# Antibody recognition of a DUF2442 domain

This site on the DUF2442 domain-containing protein from the Terrabacteria group poses a mixed chemical problem. Its helices present tryptophan, proline and other nonpolar side chains, while nearby loops carry carboxylates. An antibody Fv has to accommodate both surfaces that shed water readily and charges that are costly to bury.

Target sequence: MLIQDVSTDDDTLTVDLSDGRSIAAPLAWYPRLWHGTPDERSRWRLIGSGQGIHWPDLDEDISLEGLILGRPSNESQKSLNRWLSARSHSASS

Starting Fv: VH: QVQLVQSGAEVKKPGASVKVSCKGSGYNFTDYFMHWVRQAPGQRLEWIGEIFIPYGLTKYNQKFKGRVTLTVDISASTAYMELSSLRSEDTAVYYCARSHPGEYNKPDIWGQGTLVTVSS VL: DVVMTQSPLSLPVTPGEPASISCRSSQSLLHSNGTNGLNWYLQKPGQSPQLLIYGASNRASGVPDRFSGSGSGTDFTLKISRVEAEDVGVYYCMQSYQSPKTFGQGTKVEIK

Computed backbone of the complex, before any changes:
Amino acid sequence: MLIQDVSTDDDTLTVDLSDGRSIAAPLAWYPRLWHGTPDERSRWRLIGSGQGIHWPDLDEDISLEGLILGRPSNESQKSLNRWLSARSHSASS
Amino acid sequence: QVQLVQSGAEVKKPGASVKVSCKGSGYNFTDYFMHWVRQAPGQRLEWIGEIFIPYGLTKYNQKFKGRVTLTVDISASTAYMELSSLRSEDTAVYYCARSHPGEYNKPDIWGQGTLVTVSS
Amino acid sequence: DVVMTQSPLSLPVTPGEPASISCRSSQSLLHSNGTNGLNWYLQKPGQSPQLLIYGASNRASGVPDRFSGSGSGTDFTLKISRVEAEDVGVYYCMQSYQSPKTFGQGTKVEIK
């Protein structure tokens, strides 16, 4: 069972699977996706032979196993703040 | 026991600001959204916005754009809603309500409500 | 914004009789994973809203089994199989499918 497609809106990450099912997860569980633009969230690629998703603009990975099990990001507020700060400096340059 | 306890009633003049608090107890405060909803006399419930507690992620009803700010003090297990530039039509009971994003994101426990009266 | 429309807006009932409340949304509330972002609340006189039904058909903890929800997409129904005196108040549907979250007008249920 592999990931076939990935989409987001302002509230939800949706992942379509090779067996025809879809998984929906709250976007708020993945704060880097939450802070991303629609364009950044739309630029994803499969990793781990279709068992993971990587967003290069956001440096975020999500596993299919984590999605199936309903596991949110374990990212700390401190880690998120460092990432936000680095992202802000890059955007301003 | 899961509880949301809100600050007391407020009387304000037009143009002022109000900040309502909502203290959560009996549950893991940082797993939840806090929603704010108001009800003017004789009117339907109206969603103001939400804040995801662990990361401070906010969404606001555009109707209140620029006038509402949602914040949280995790160490005090307390969420706040501040509404500025008050008008008479802002007279309402203001509620907080929690939701768990992994459990249908449904507002399941509500505070007792805070009456805010805006009058000249 | 998603517009939520309830009917009836006023529902006088005799205790022991069934009651039914309709809620329609201006667009589908059905997620691709088969769940609906539709909740039902009861606001008893002088109280804050209490959750009855979530996901269109799931009964919240502690809610009596005389309350049931059904429907999908744009048309939803709350049923009370036998109304009790404690069931009086205003019933609201709420969509949690997209922001801003929105409520129906409310249905006032009262004993006639």

All structures and binding outcomes here come from computation, not measurement. H: and L: mark the antibody's heavy and light chains, and residues without a prefix belong to the target. Numbering is sequential along each chain.

## The helical patch and its acidic border

The first mutant combines H:L57F and H:P101E. H:Leu57 in CDR-H2 rests against Ala28, Trp34 and His35, and H:Pro101 in CDR-H3 lies against Pro26 and Trp29. Predicted affinity decreases sharply, and no reliable binding pose emerges. The larger ring may crowd the helix, or the carboxylate may suit its nonpolar neighbours poorly, but this pair cannot separate the two effects.

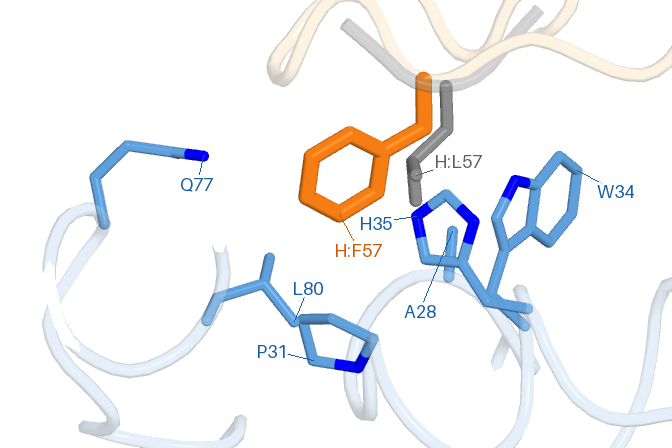
H:L57F near Ala28, Pro31, Trp34 and His35, with the old side chain in gray, the new one in orange and target residues in blue. Dashes in these pictures mark polar contacts in a single prediction; the text goes by what most predictions agree on, which may be fewer bonds.

L:S99D replaces a CDR-L3 serine that only grazes Asp11. It is predicted to diminish binding greatly. The new carboxylate sits close to that of Asp11, making repulsion the likely cause. Elsewhere, H:Phe33 gains contact with Trp34 and L:Asn33 loses Ala24.

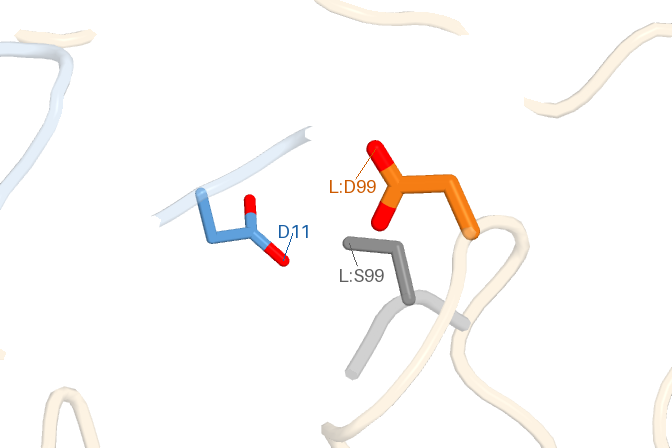
L:S99D beside the target's Asp11.

In CDR-H3, H:G102Y puts an aromatic ring on a glycine that lightly brushes Pro26 and Trp29. Predicted affinity decreases. The tyrosine packs against both residues, H:Phe33 reaches Trp34, and L:His31 hydrogen-bonds to Asp9. However, H:Tyr55 loses its contact with Leu80 and its hydrogen bond to the Glu75 backbone, and H:Lys59 loses its salt bridge to Asp11. Fitting so large a ring seems to cost more elsewhere than it gains locally.

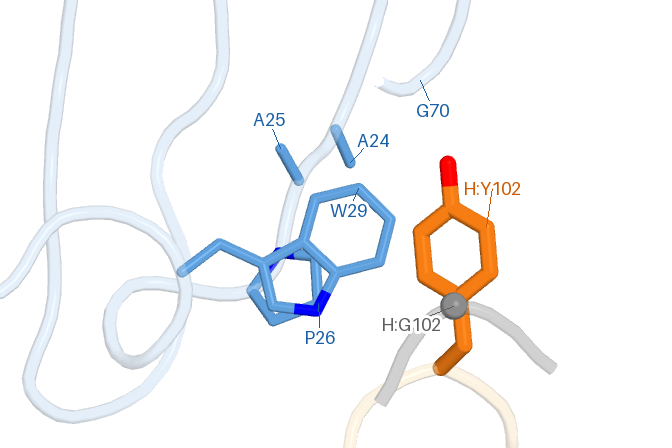
H:G102Y with Ala24, Ala25, Pro26, Trp29 and Gly70.

L:S32T adds a methyl group to a CDR-L1 serine in marginal contact with Thr14 and Ser22. Predicted affinity is essentially unchanged, and the serine stays. The threonine merely skims Thr14, which suggests a peripheral position.

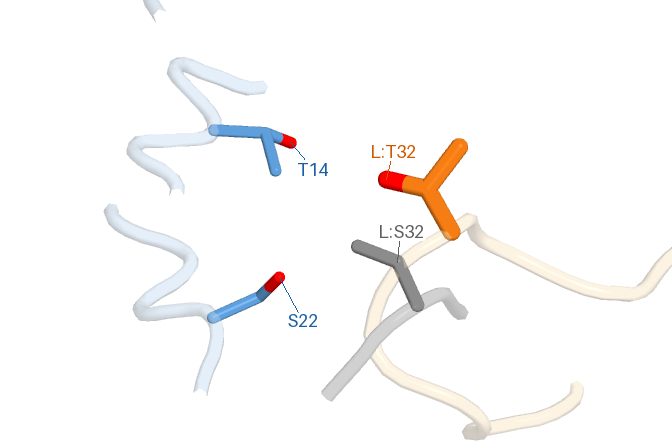
L:S32T near Thr14 and Ser22.

## Around Ala28 and the neighbouring strand

H:L57T changes only the leucine that covers Ala28, Trp34 and His35. A large decrease in predicted affinity follows, and the antibody cannot be placed with confidence. Threonine is shorter, more polar and branched nearer the backbone, so it probably cannot reproduce leucine's fit.

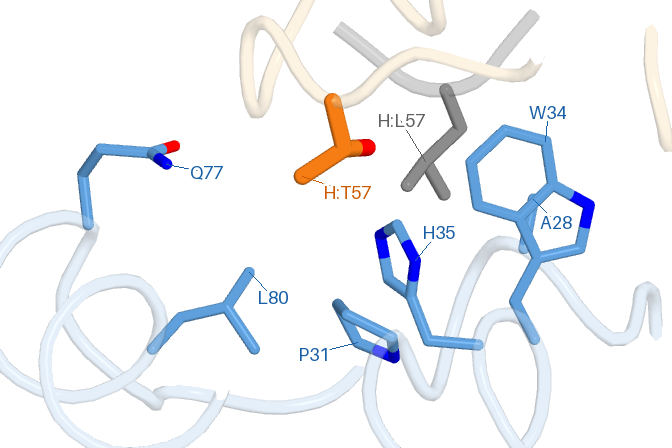
H:L57T with Ala28, Pro31, Trp34 and His35.

The next mutant pairs H:F33W with H:E50D. H:Phe33 in CDR-H1 contacts Ala28, while H:Glu50 in CDR-H2 holds its negative charge near Asp11. Together the substitutions are predicted to diminish binding severely, leaving no dependable pose. Tryptophan adds bulk, and aspartate keeps the charge on a shorter side chain. Either or both could be responsible.

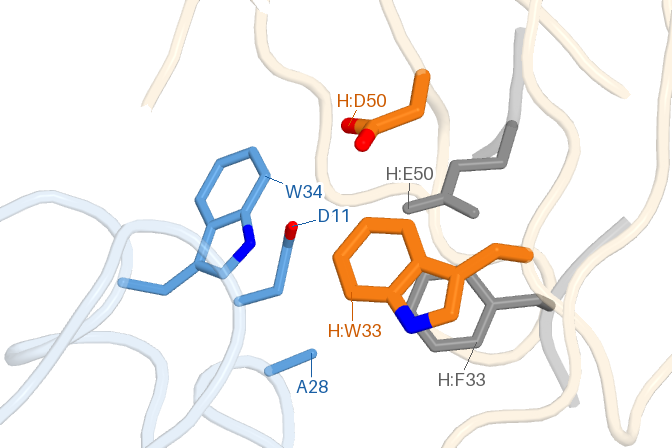
H:F33W and H:E50D with Asp11, Ala28 and Trp34.

H:F33D exchanges the same ring on Ala28 for a small acid. Predicted affinity decreases steeply, and the modelled complex is too uncertain to show new contacts. The likely penalty is lost nonpolar packing, together with a charge facing a methyl group that cannot compensate it.

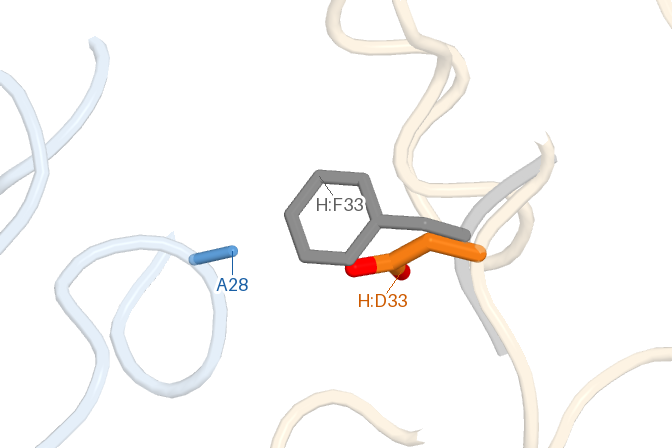
H:F33D near Ala28, with the mutant laid onto the earlier design's pose.

In CDR-L1, L:N33D turns an amide lying against Ser22 and Ala24 into a carboxylate. This is predicted to diminish binding strongly, so the starting Fv remains the best design so far. The aspartate keeps Ala24 but loses Ser22. Because the shape hardly changes, the added charge or the lost hydrogen-bond donor is the plausible cause.

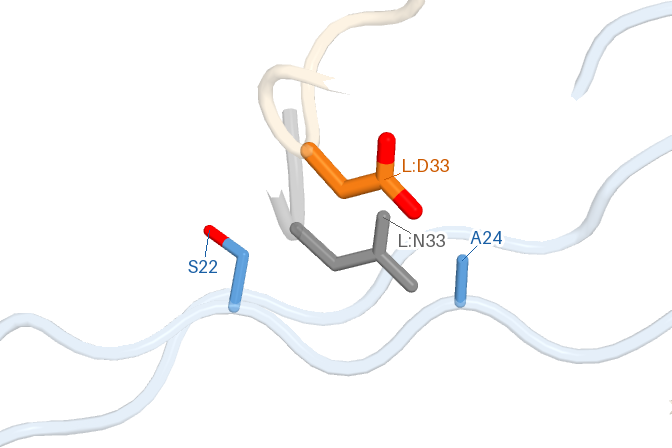
L:N33D beside Ser22 and Ala24.

## CDR-H2 and CDR-H3 around Trp29 and Gln77

H:G56I gives a side chain to a CDR-H2 glycine that has no consistent contact with the target. Predicted affinity increases, and this mutant becomes the best design so far. The isoleucine only brushes Gln77, and H:Tyr55 loses its hydrogen bond to the Glu75 backbone. These contacts do not explain the gain, though an effect on loop shape is possible.

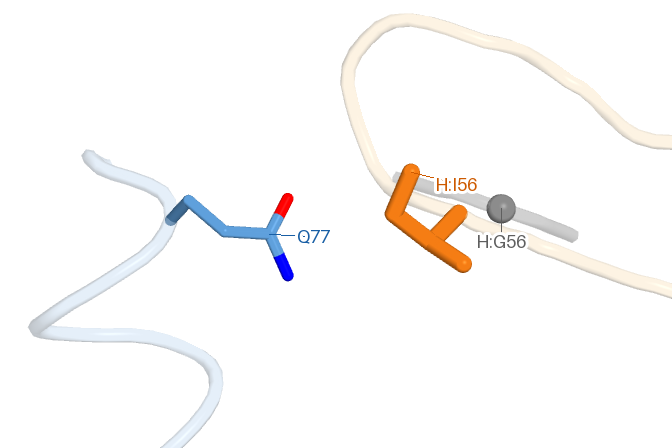
H:G56I beside Gln77.

On that background, H:G102A adds a methyl group to the glycine at the edge of Pro26 and Trp29. It is predicted to boost binding and is carried forward. The alanine settles against Trp29, H:Tyr55 trades Leu80 for Trp29, and H:Glu50 is no longer close to Asp11. Taken with the tyrosine mutant, this suggests room for a small side chain that adds packing without straining the rest of the interface.

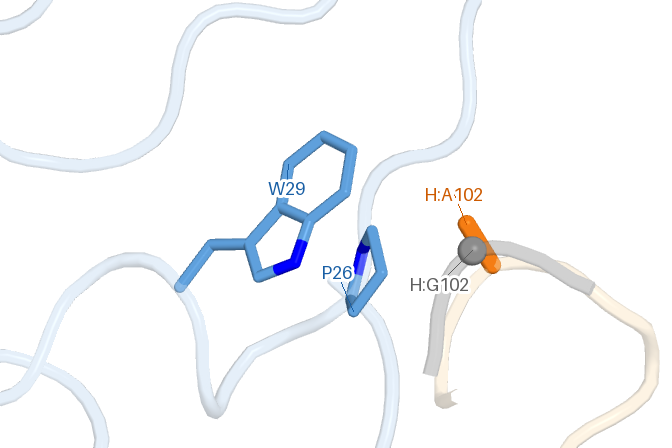
H:G102A with Pro26 and Trp29.

H:Y55F and H:T58I come together in CDR-H2. At this stage H:Tyr55 lies against Trp29 and Pro31 and hydrogen-bonds to the Ser73 backbone, while H:Thr58 just reaches Trp34. Predicted affinity increases, and both substitutions are kept. H:Phe55 lacks the hydrogen bond but contacts Trp29, Pro31, Ser73 and Leu80, and the H:Pro54 backbone gains a hydrogen bond to Gln77. H:Ile58 still only grazes Trp34. Broader packing by the ring is a plausible explanation, but neither substitution is tested alone.

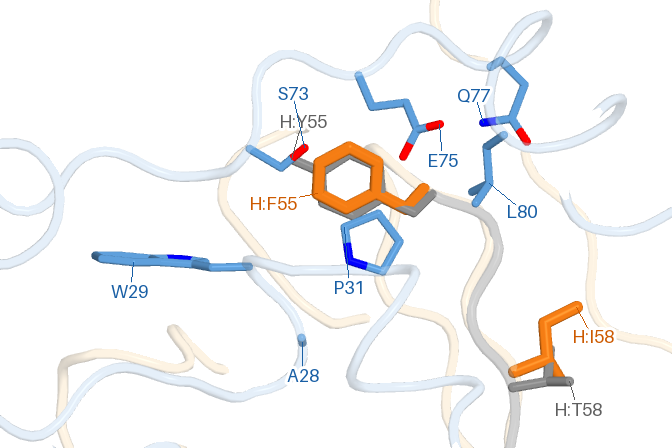
H:Y55F and H:T58I, with target residues including Trp29, Pro31, Ser73, Gln77 and Leu80.

H:P101E now appears by itself, replacing a proline that rests on Pro26. Predicted affinity decreases greatly, with no trustworthy pose. Glutamate probably removes a constraint on the loop while bringing charge to a nonpolar surface. This substitution could account for the first mutant's result, so the effect of H:L57F remains unknown.

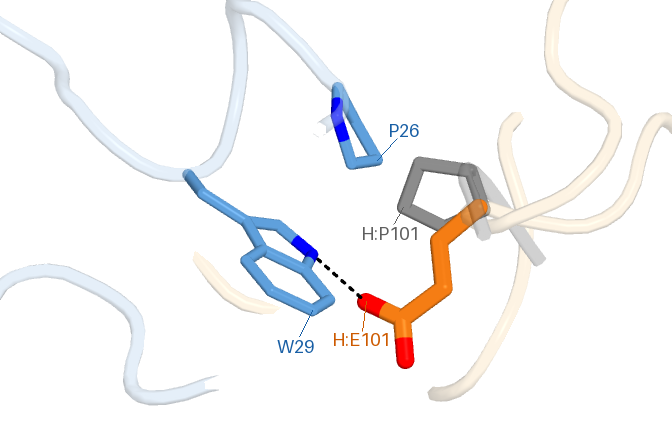
H:P101E near Pro26 and Trp29.

## Asp11 and the heavy-chain aromatic rings

L:K101R alters a CDR-L3 lysine that forms a salt bridge with Asp11 in the starting Fv but scarcely reaches it in the best design so far. Predicted affinity holds about level, and the lysine is retained. Arginine does form the salt bridge, but the cost of taking water from both charges may cancel the benefit.

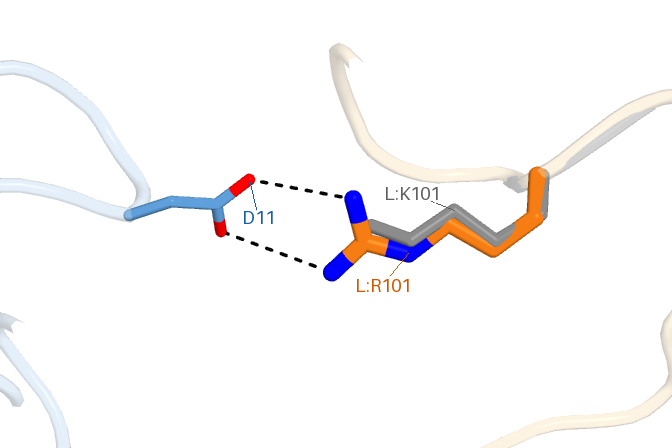
L:K101R beside Asp11.

H:F33I and H:F55L swap two rings for aliphatic side chains. H:Phe33 touches Ala28, and H:Phe55 spans Trp29, Pro31, Ser73 and Leu80. The pair is predicted to diminish binding sharply, and no pose is well defined. Hydrophobicity alone appears insufficient at one or both positions, where the size and flatness of a ring may matter.

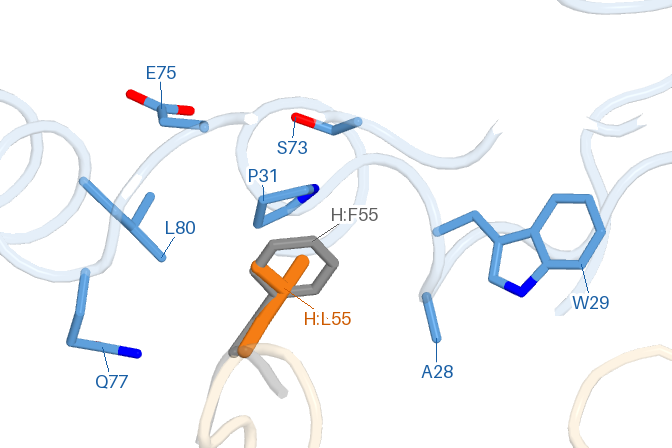
H:F55L laid onto the earlier design's pose, near Trp29, Pro31, Ser73 and Leu80.

Another CDR-H2 mutant carries H:F52G and H:P54N. H:Phe52 sits against Ala28 and Trp29, and the H:Pro54 backbone hydrogen-bonds to Gln77. Predicted affinity decreases by a wide margin, and the pose shifts. The glycine makes no lasting contact, and the asparagine only skims Gln77. H:Phe55 and H:Ala102 lose Trp29, and H:Leu57 loses His35. New contacts from H:Ile56 to Gln77 and from L:His31 to Asp9 do not compensate. Losing the ring, the proline's rigidity or both may unseat the loop.

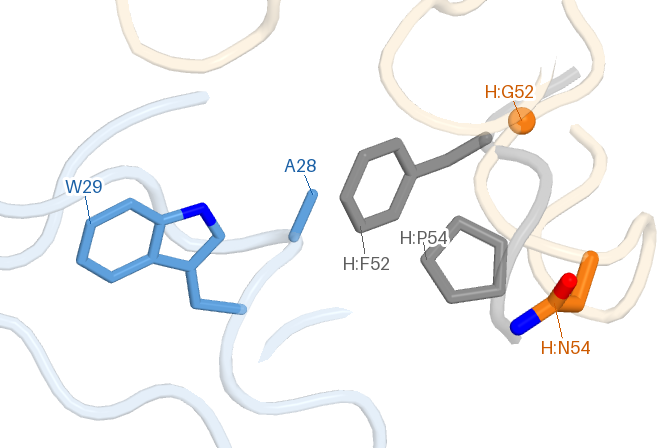
H:F52G and H:P54N with Ala28 and Trp29.

## The interface as a whole

The best design overall carries H:Y55F, H:G56I, H:T58I and H:G102A, with the light chain unchanged. Its predicted affinity is far higher than that of the starting Fv, and its interface is modelled with confidence.

Final Fv: VH: QVQLVQSGAEVKKPGASVKVSCKGSGYNFTDYFMHWVRQAPGQRLEWIGEIFIPFILIKYNQKFKGRVTLTVDISASTAYMELSSLRSEDTAVYYCARSHPAEYNKPDIWGQGTLVTVSS VL: DVVMTQSPLSLPVTPGEPASISCRSSQSLLHSNGTNGLNWYLQKPGQSPQLLIYGASNRASGVPDRFSGSGSGTDFTLKISRVEAEDVGVYYCMQSYQSPKTFGQGTKVEIK

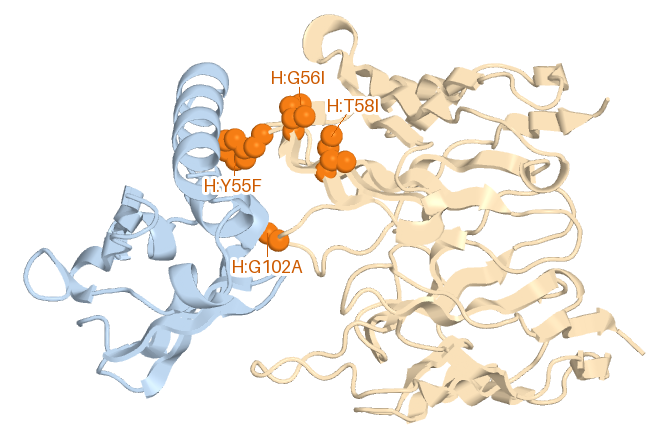
The final complex, with the target in pale blue, the binder in pale orange and side chains that differ from the start as orange spheres.

The predictions favor a closely fitted, nonpolar heavy-chain surface over the target's Pro26, Ala28, Trp29, Pro31 and Trp34. H:Phe33, H:Phe52 and H:Phe55 supply aromatic rings, and H:Leu57 supplies an aliphatic side chain reaching from Ala28 to His35. In CDR-H3, compact residues suit the site, with H:Pro101 on Pro26 and H:Ala102 on Trp29. H:Lys59 lies against Trp34, and the H:Pro54 backbone bonds to Gln77. H:Ile56 is favored over glycine despite little direct contact.

The predictions argue against adding acids in place of H:Phe33, H:Pro101, L:Asn33 or L:Ser99. They also disfavor a short polar replacement for H:Leu57, a bulky ring in place of H:Ala102, and combinations that strip away the aromatic rings. An extra salt bridge or hydrogen bond at the acidic border is no guarantee of higher predicted affinity, so preserving the nonpolar fit comes first.